The binder covers a surface made mostly of loops on a protein-tyrosine-phosphatase from Halieaceae. Aromatic side chains lie among arginines and aspartates there, and short stretches of helix complete the site.

Target sequence: MMWFRPELRVLFVCTANVCRSPLAEAMLRHRLRAMGLGRRVQVRSAGTRVGQRGRRPDPRVVKVAGEAGVSLGRIRAAPLVPDMLANSDYVLVMDRGHLSDITVLMGDAPVPESVRLLGEYVSAETAEADIADPYFGHLEGFVEVFSQIDRALDGLVPDLQQRLRGSGLAL

Starting sequence of the 80-residue minibinder: NRPMTAKDRKLIQRLKAYGQKNPKRPNYIMAMELYDRLRRRYPGYNLDDIAPDDAAAAGGSAAADDAEIQRFVDEVQREQ

Co-folded model of the target and the binder:
Amino acid sequence: MMWFRPELRVLFVCTANVCRSPLAEAMLRHRLRAMGLGRRVQVRSAGTRVGQRGRRPDPRVVKVAGEAGVSLGRIRAAPLVPDMLANSDYVLVMDRGHLSDITVLMGDAPVPESVRLLGEYVSAETAEADIADPYFGHLEGFVEVFSQIDRALDGLVPDLQQRLRGSGLAL
Amino acid sequence: NRPMTAKDRKLIQRLKAYGQKNPKRPNYIMAMELYDRLRRRYPGYNLDDIAPDDAAAAGGSAAADDAEIQRFVDEVQREQ
Repeated sequence: MMWFRPELRVLFVCTANVCRSPLAEAMLRHRLRAMGLGRRVQVRSAGTRVGQRGRRPDPRVVKVAGEAGVSLGRIRAAPLVPDMLANSDYVLVMDRGHLSDITVLMGDAPVPESVRLLGEYVSAETAEADIADPYFGHLEGFVEVFSQIDRALDGLVPDLQQRLRGSGLAL
Repeated sequence: NRPMTAKDRKLIQRLKAYGQKNPKRPNYIMAMELYDRLRRRYPGYNLDDIAPDDAAAAGGSAAADDAEIQRFVDEVQREQ
């Protein structure tokens, strides 16, 4: 029996899951809902070094997102575990350090091909391989992170639509 | 309306210097947690406006920096 399940699962990953990855989760979810795709694509986020505290998103992220009409809702920091990697069609990390952390997490197992830098979805000529941690910087760093994620989502969303069967873009 | 103490200002400056170097450092999460606690302690301030203390990096070793962060965490916990 077929259960109602999302057709695709997207996981964003950063270090603490309080700045970059919850922002990316909220921004993609916001876009997908505006496109009528919110039930077809599940979006989550996790951190490579969260521990067990389940922190709220950083207030500066909430501020920057809110100025763009994007709500973080009830997103709370969640630790990355191997099952999340196995269950996701896209695992989008913010910087090369997160790739290294996932390699350690997997031990002897291969890192899934679904694991990629989010910045790779910007155009190849202007690819921004790393989206830097803004935590200890000025608010301008959070604005820049929002802009970097926004540009990457411009590339990611068409890729998601191509993989969705019966996508309106394909027709 | 709590005025910021000179001790806490210096702590903020050193945490920012530590955190801006390399987020993979062992005590990076502790530094974030302590900085967030200081933000809650001083809601009337924007801690982001406080310049990092470049002198905190003068020792140059990752181990010395991590030990300093650990000492700061230990001090704050004793004050509770």

All structures and binding effects described here are predicted by computation, and none was measured in an experiment.

At the start, the binder gathers around the target's Y135 and F136, using Q20 from its first helix and Y28, M32 and Y35 from its second. The backbone of the loop between these helices hydrogen-bonds to target R49, while binder D48, in a later loop, reaches target R60 and H138. Each variant makes one mutation in the template, the best binder so far, and is compared with it.

## Variant 1: R39E

Changing R to E at position 39 lowers predicted affinity. In the binder's second helix, R39 forms a salt bridge with target D58 but also lies near the positive target R60. Glutamate removes that repulsion, only to give up the bridge and face D58 with a like charge, which probably makes it a poor exchange. The template keeps R39.

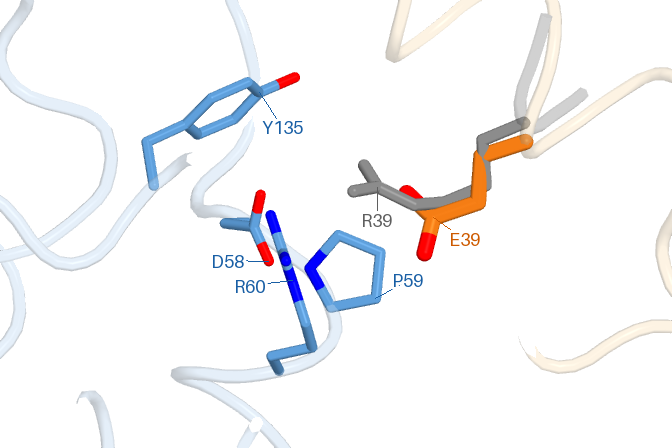
R to E at binder position 39, with the old side chain in gray, the new one in orange, and target residues, including D58 and R60, in blue. Only one of the repeated predictions is pictured each time, with dashes for its possible hydrogen bonds; the text follows the consensus of the predictions, so the two can differ.

## Variant 2: Y28W

With Y to W at position 28, predicted affinity stays about level. The tyrosine, in the second helix, hydrogen-bonds to target D133 and rests against target F136. Tryptophan loses that bond but spreads across target D133, Y135 and F136, while the binder's P23 and R25 lose backbone bonds to target R49. Broader packing may offset the polar losses. Y28 stays.

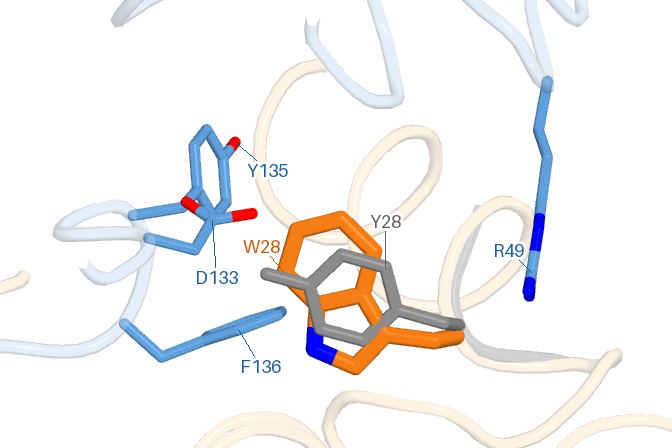
Y to W at binder position 28, beside target D133, Y135 and F136.

## Variant 3: K24L

The calculation disfavors K to L at position 24. Leucine lies against target G97 just as lysine does, but its neighbors in the binder loop, P23 and P26, lose their backbone hydrogen bonds to target R49. A hydrophobic side chain seems to gain nothing at this polar site and may shift the loop. The mutation is dropped.

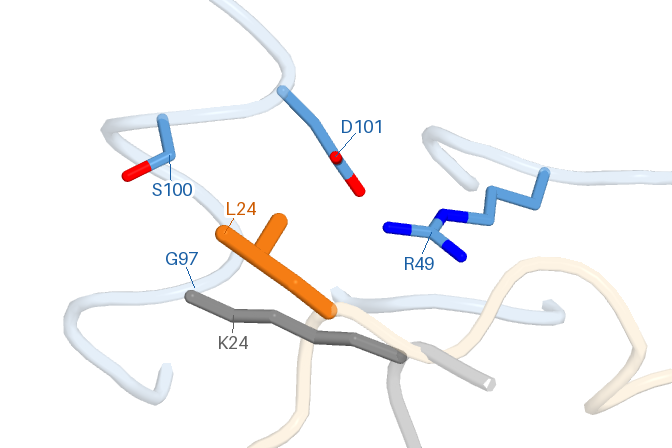
K to L at binder position 24, with target R49, G97 and D101.

## Variant 4: K24R

Mutating K to R at position 24 raises predicted affinity. Arginine preserves the contact with target G97, adds a hydrogen bond to its backbone, and forms a salt bridge with target D101. The charge is unchanged, so the benefit likely comes from the broad guanidinium group, which can engage separate acceptors on this target helix at once. This variant becomes the template.

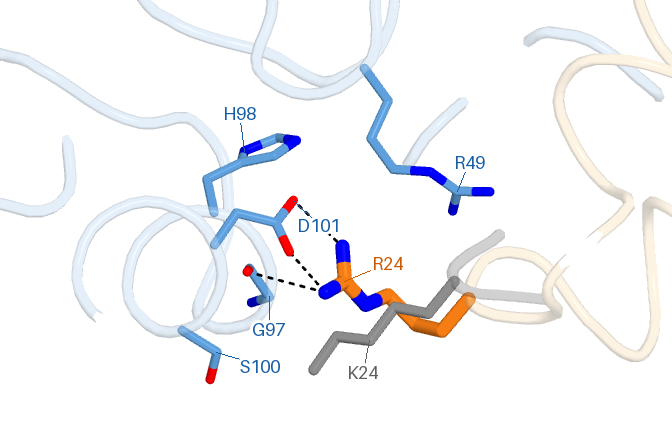
K to R at binder position 24, with target R49, G97 and D101.

## Variant 5: R25L

R to L at position 25 is favored by the calculation. Either residue bonds to target R49 through the loop backbone, and leucine adds no side-chain contact, although binder Y28 now presses against target D133. The effect is probably indirect: leucine may settle the loop, or removing a positive charge may ease the approach to an arginine-rich surface. The template now carries R24 and L25.

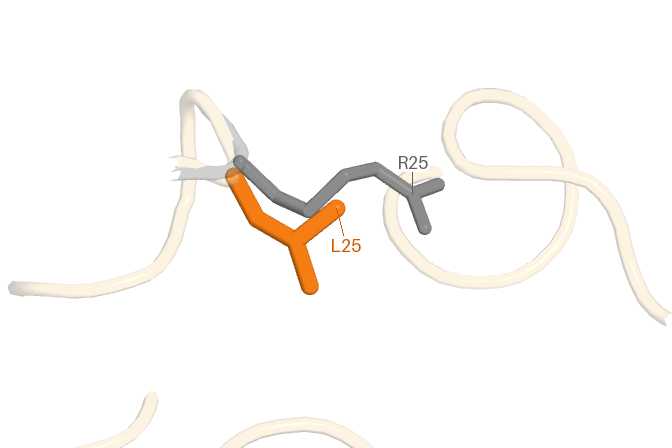
R to L at binder position 25, with no target residue near enough to be drawn.

## Variant 6: I50L

Predicted affinity hardly moves with I to L at position 50. Neither side chain makes a lasting contact with the target from this binder loop, so exchanging similar hydrophobic groups has little evident way to affect the interface. The template retains I50.

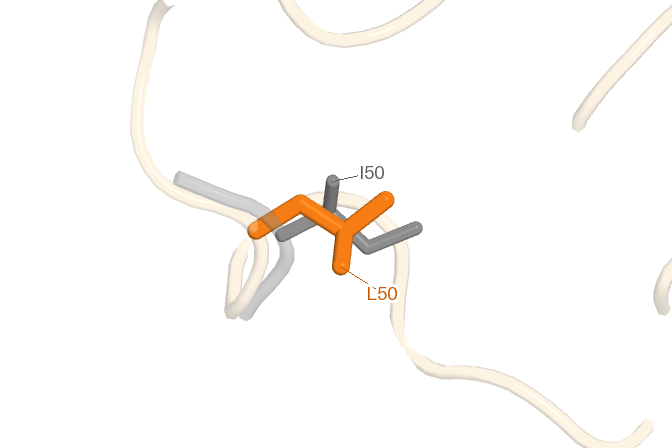
I to L at binder position 50, with no target residue close enough to show.

## Variant 7: I29Q

On changing I to Q at position 29, predicted affinity falls sharply. From the second helix, isoleucine leans on target R49. Glutamine meets target G51 instead, and the binder's L25 and P26 lose their backbone bonds to R49. This suggests that the branched hydrophobic side chain holds the target arginine where the loop can reach it. I29 is kept.

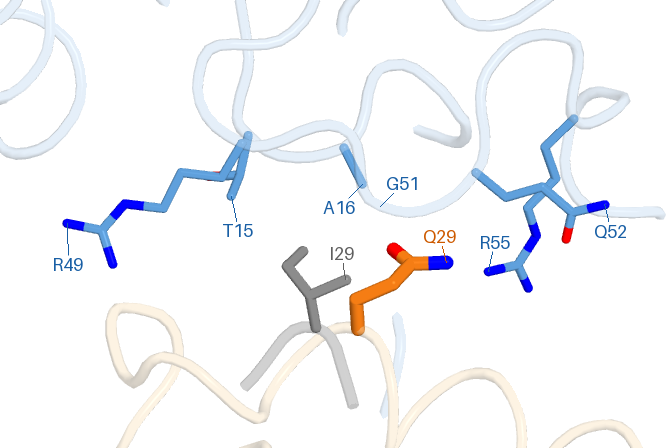
I to Q at binder position 29, among target A16, R49 and G51.

## Variant 8: E33D

The calculation is indifferent to E to D at position 33. Glutamate, in the second helix, only grazes target G51, Q52 and R55, whereas the shorter aspartate forms a salt bridge with R55. An ion pair at a protein surface may do little more than repay the cost of displacing water, which could explain the tie. The template is unchanged.

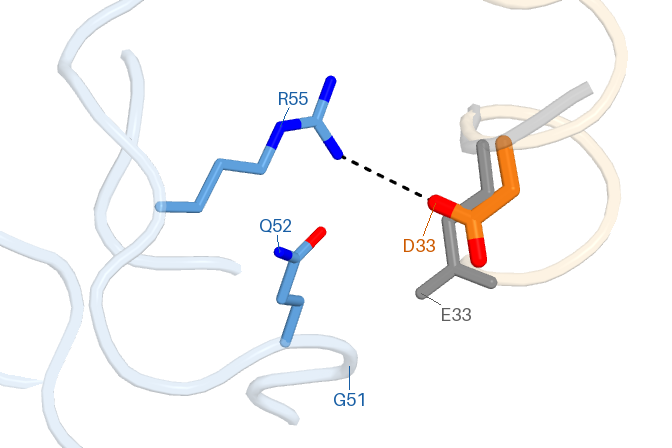
E to D at binder position 33, near target G51, Q52 and R55.

## Variant 9: D48L

D to L at position 48 is strongly disfavored by the calculation. The aspartate in this binder loop lies against target R60 and pairs with its charge. Leucine keeps the backbone bond to target H138 and settles against target H138 and L139, but abandons R60. The new packing apparently cannot replace the salt bridge, and D48 remains.

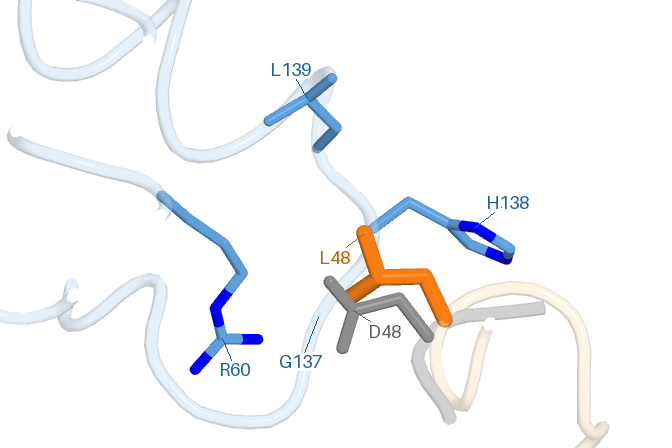
D to L at binder position 48, with target R60, H138 and L139.

## Variant 10: M32Q

Mutating M to Q at position 32 leaves predicted affinity much the same. Like methionine, glutamine reaches from the second helix to target Y135 and F136, and the backbone bond to Y135 survives. It loses touch with target A16, which binder I29 picks up. Similar length and flexibility may be enough here. The template keeps M32.

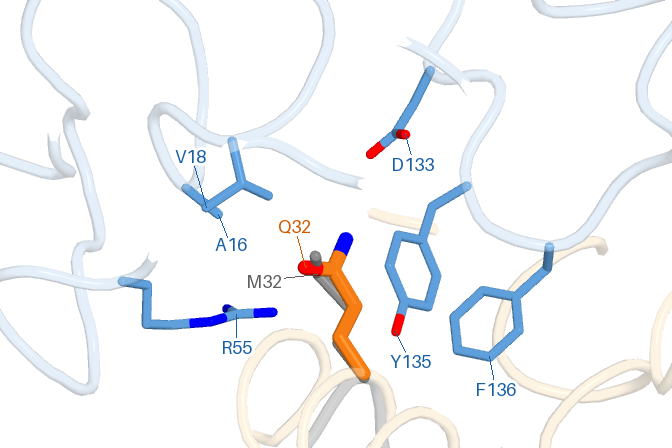
M to Q at binder position 32, among target A16, Y135 and F136.

## Variant 11: I29K

Predicted affinity falls steeply with I to K at position 29. As with glutamine, the side chain leaves target R49 for target G51, and binder P26 loses its backbone bond to R49. A positive charge may be unwelcome here, but neutral glutamine also fares badly, so lost hydrophobic support is the likelier shared cause. Isoleucine stays.

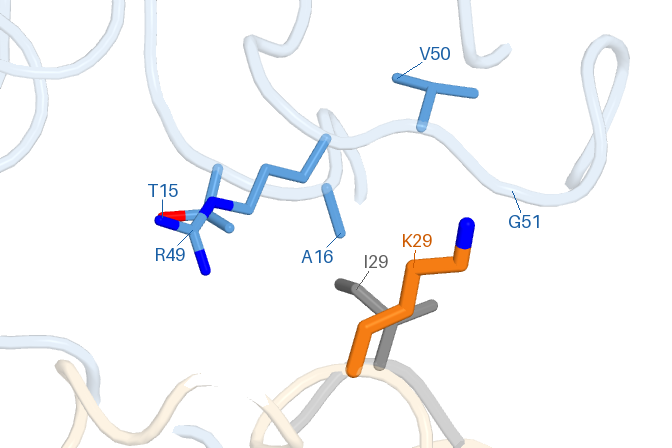
I to K at binder position 29, near target R49, V50 and G51.

## Variant 12: K16F

K to F at position 16 is neither favored nor disfavored by the calculation. Lysine, in the first helix, scarcely reaches target F136, while phenylalanine lies against target F136 and G137. Elsewhere, binder D48 loses its close packing with target R60, so gain and loss may cancel. The mutation is not carried forward.

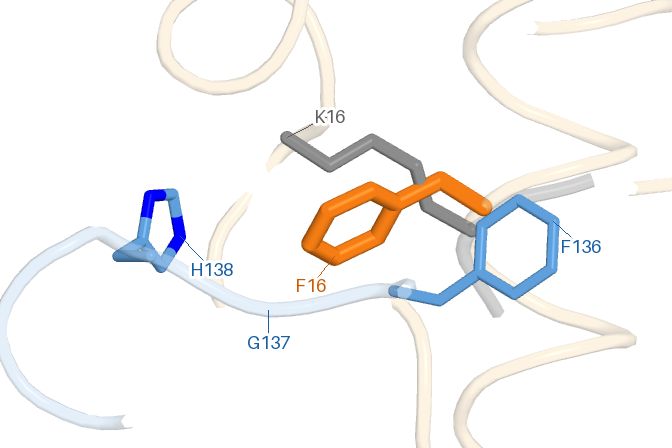
K to F at binder position 16, beside target F136, G137 and H138.

## Variant 13: K16W

With K to W at position 16, predicted affinity falls. Tryptophan extends lysine's glancing contact into packing across target F136, G137 and H138. Binder D48 again fits less closely against target R60, and this time binder D36 also comes near the like-charged target D58. The larger ring may nudge the binder into a less comfortable position. K16 is retained.

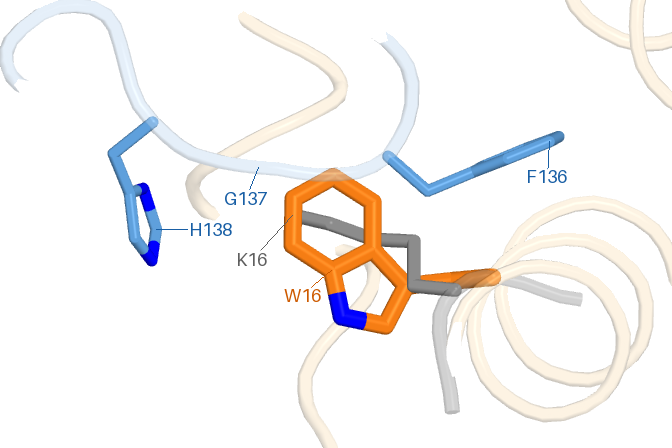
K to W at binder position 16, beside target F136, G137 and H138.

## Variant 14: L15Y

The calculation heavily disfavors L to Y at position 15. Leucine, in the first helix, only brushes target F136. Tyrosine makes fuller contact, and binder D36 gains a hydrogen bond to target Y135, while binder Y28 loses its packing against target D133. These changes do not explain so large a drop, though the ring might crowd the binder's own helices. L15 stays.

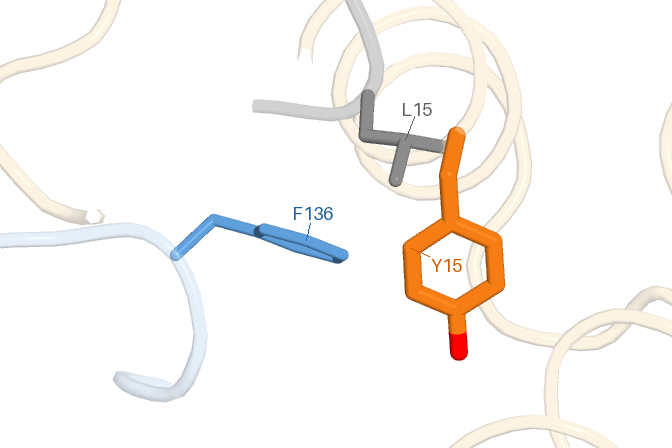
L to Y at binder position 15, next to target F136.

## Variant 15: R24K

Changing R to K at position 24 lowers predicted affinity. The restored lysine still touches target G97 and finds a salt bridge with target D95, but loses arginine's bonds to target D101 and the G97 backbone. Those bonds appear to be worth more, even though arginine sits near the like charge of target R49. The template keeps R24.

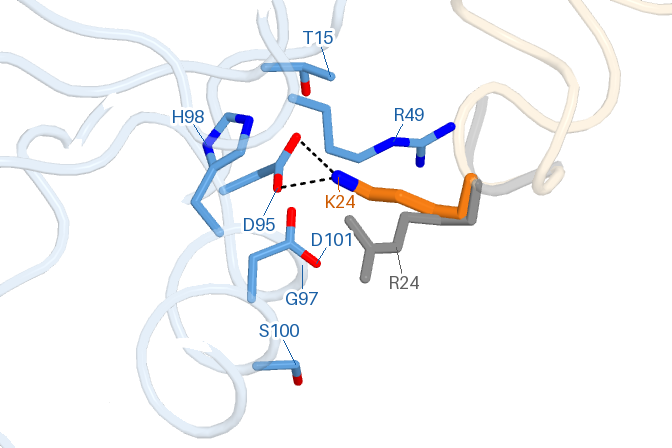
R to K at binder position 24, with target R49, D95, G97 and D101.

## Variant 16: G19K

G to K at position 19 is strongly disfavored by the calculation. Glycine, in the first helix, sits just within reach of target F136. With lysine, the complex cannot be modelled reliably, so there are no new contacts to interpret. There may simply be no room for a long side chain. G19 remains.

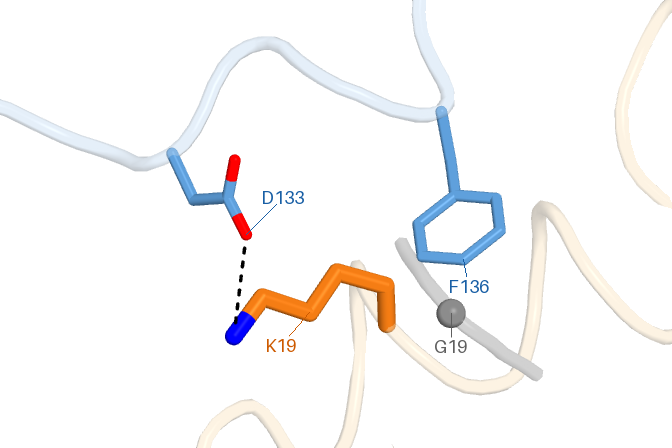
G to K at binder position 19, with target D133 and F136.

## Variant 17: A31T

Predicted affinity falls with A to T at position 31. Alanine, in the second helix, makes only slight contact with target F136. Threonine fits against that ring, but binder P26 loses its backbone bond to target R49 and binder Y28 its packing against target D133. A bulkier, beta-branched residue may disturb the helix or its seating. The mutation is discarded.

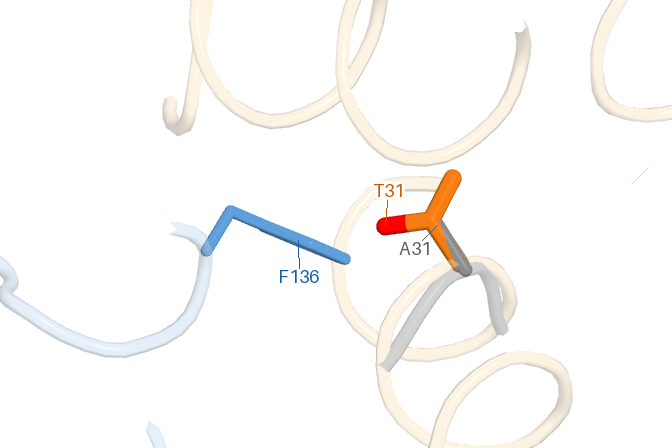
A to T at binder position 31, next to target F136.

## The resulting design

The best design carries K to R at position 24 and R to L at position 25. Its predicted affinity is far above that of the start, and its interface is modelled with confidence.

Final sequence: NRPMTAKDRKLIQRLKAYGQKNPRLPNYIMAMELYDRLRRRYPGYNLDDIAPDDAAAAGGSAAADDAEIQRFVDEVQREQ

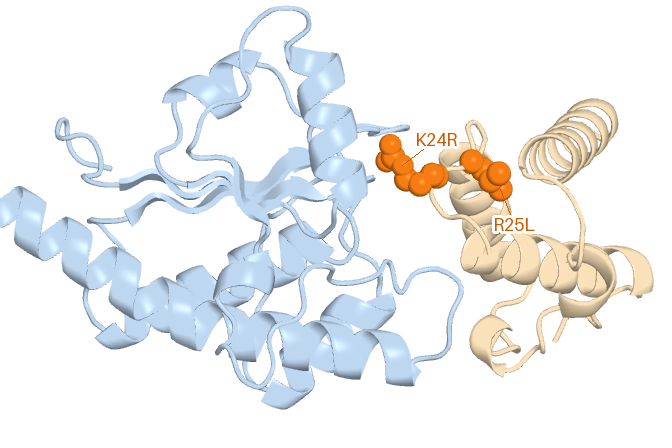
The whole final complex, with the target in pale blue, the binder in pale orange, and the side chains that differ from the start, R24 and L25, as orange spheres.

## What this target asks of a binder

The predictions favor a binder that surrounds target Y135 and F136 with Q20, Y28, M32 and Y35. Binder position 28 accepts tyrosine or tryptophan, and position 32 methionine or glutamine, while Q20 and Y35 were not varied. Around this center, the calculation prefers arginine at 24 for target G97 and D101, hydrophobic isoleucine at 29 against target R49, and negatively charged aspartate at 48 for target R60. It also prefers leucine to arginine at 25, in the loop whose backbone holds target R49.

The changes to avoid, by the same predictions, are polar or charged residues at binder position 29, leucine at 24 or 48, and glutamate at 39, near target D58. Extra bulk facing target F136 also goes unrewarded: phenylalanine at binder position 16 is neutral, while tryptophan there and the larger residues tried at 15, 19 and 31 are disfavored. Preserving the contacts with target R49 and R60 appears to matter more for predicted affinity than adding packing around the aromatic center.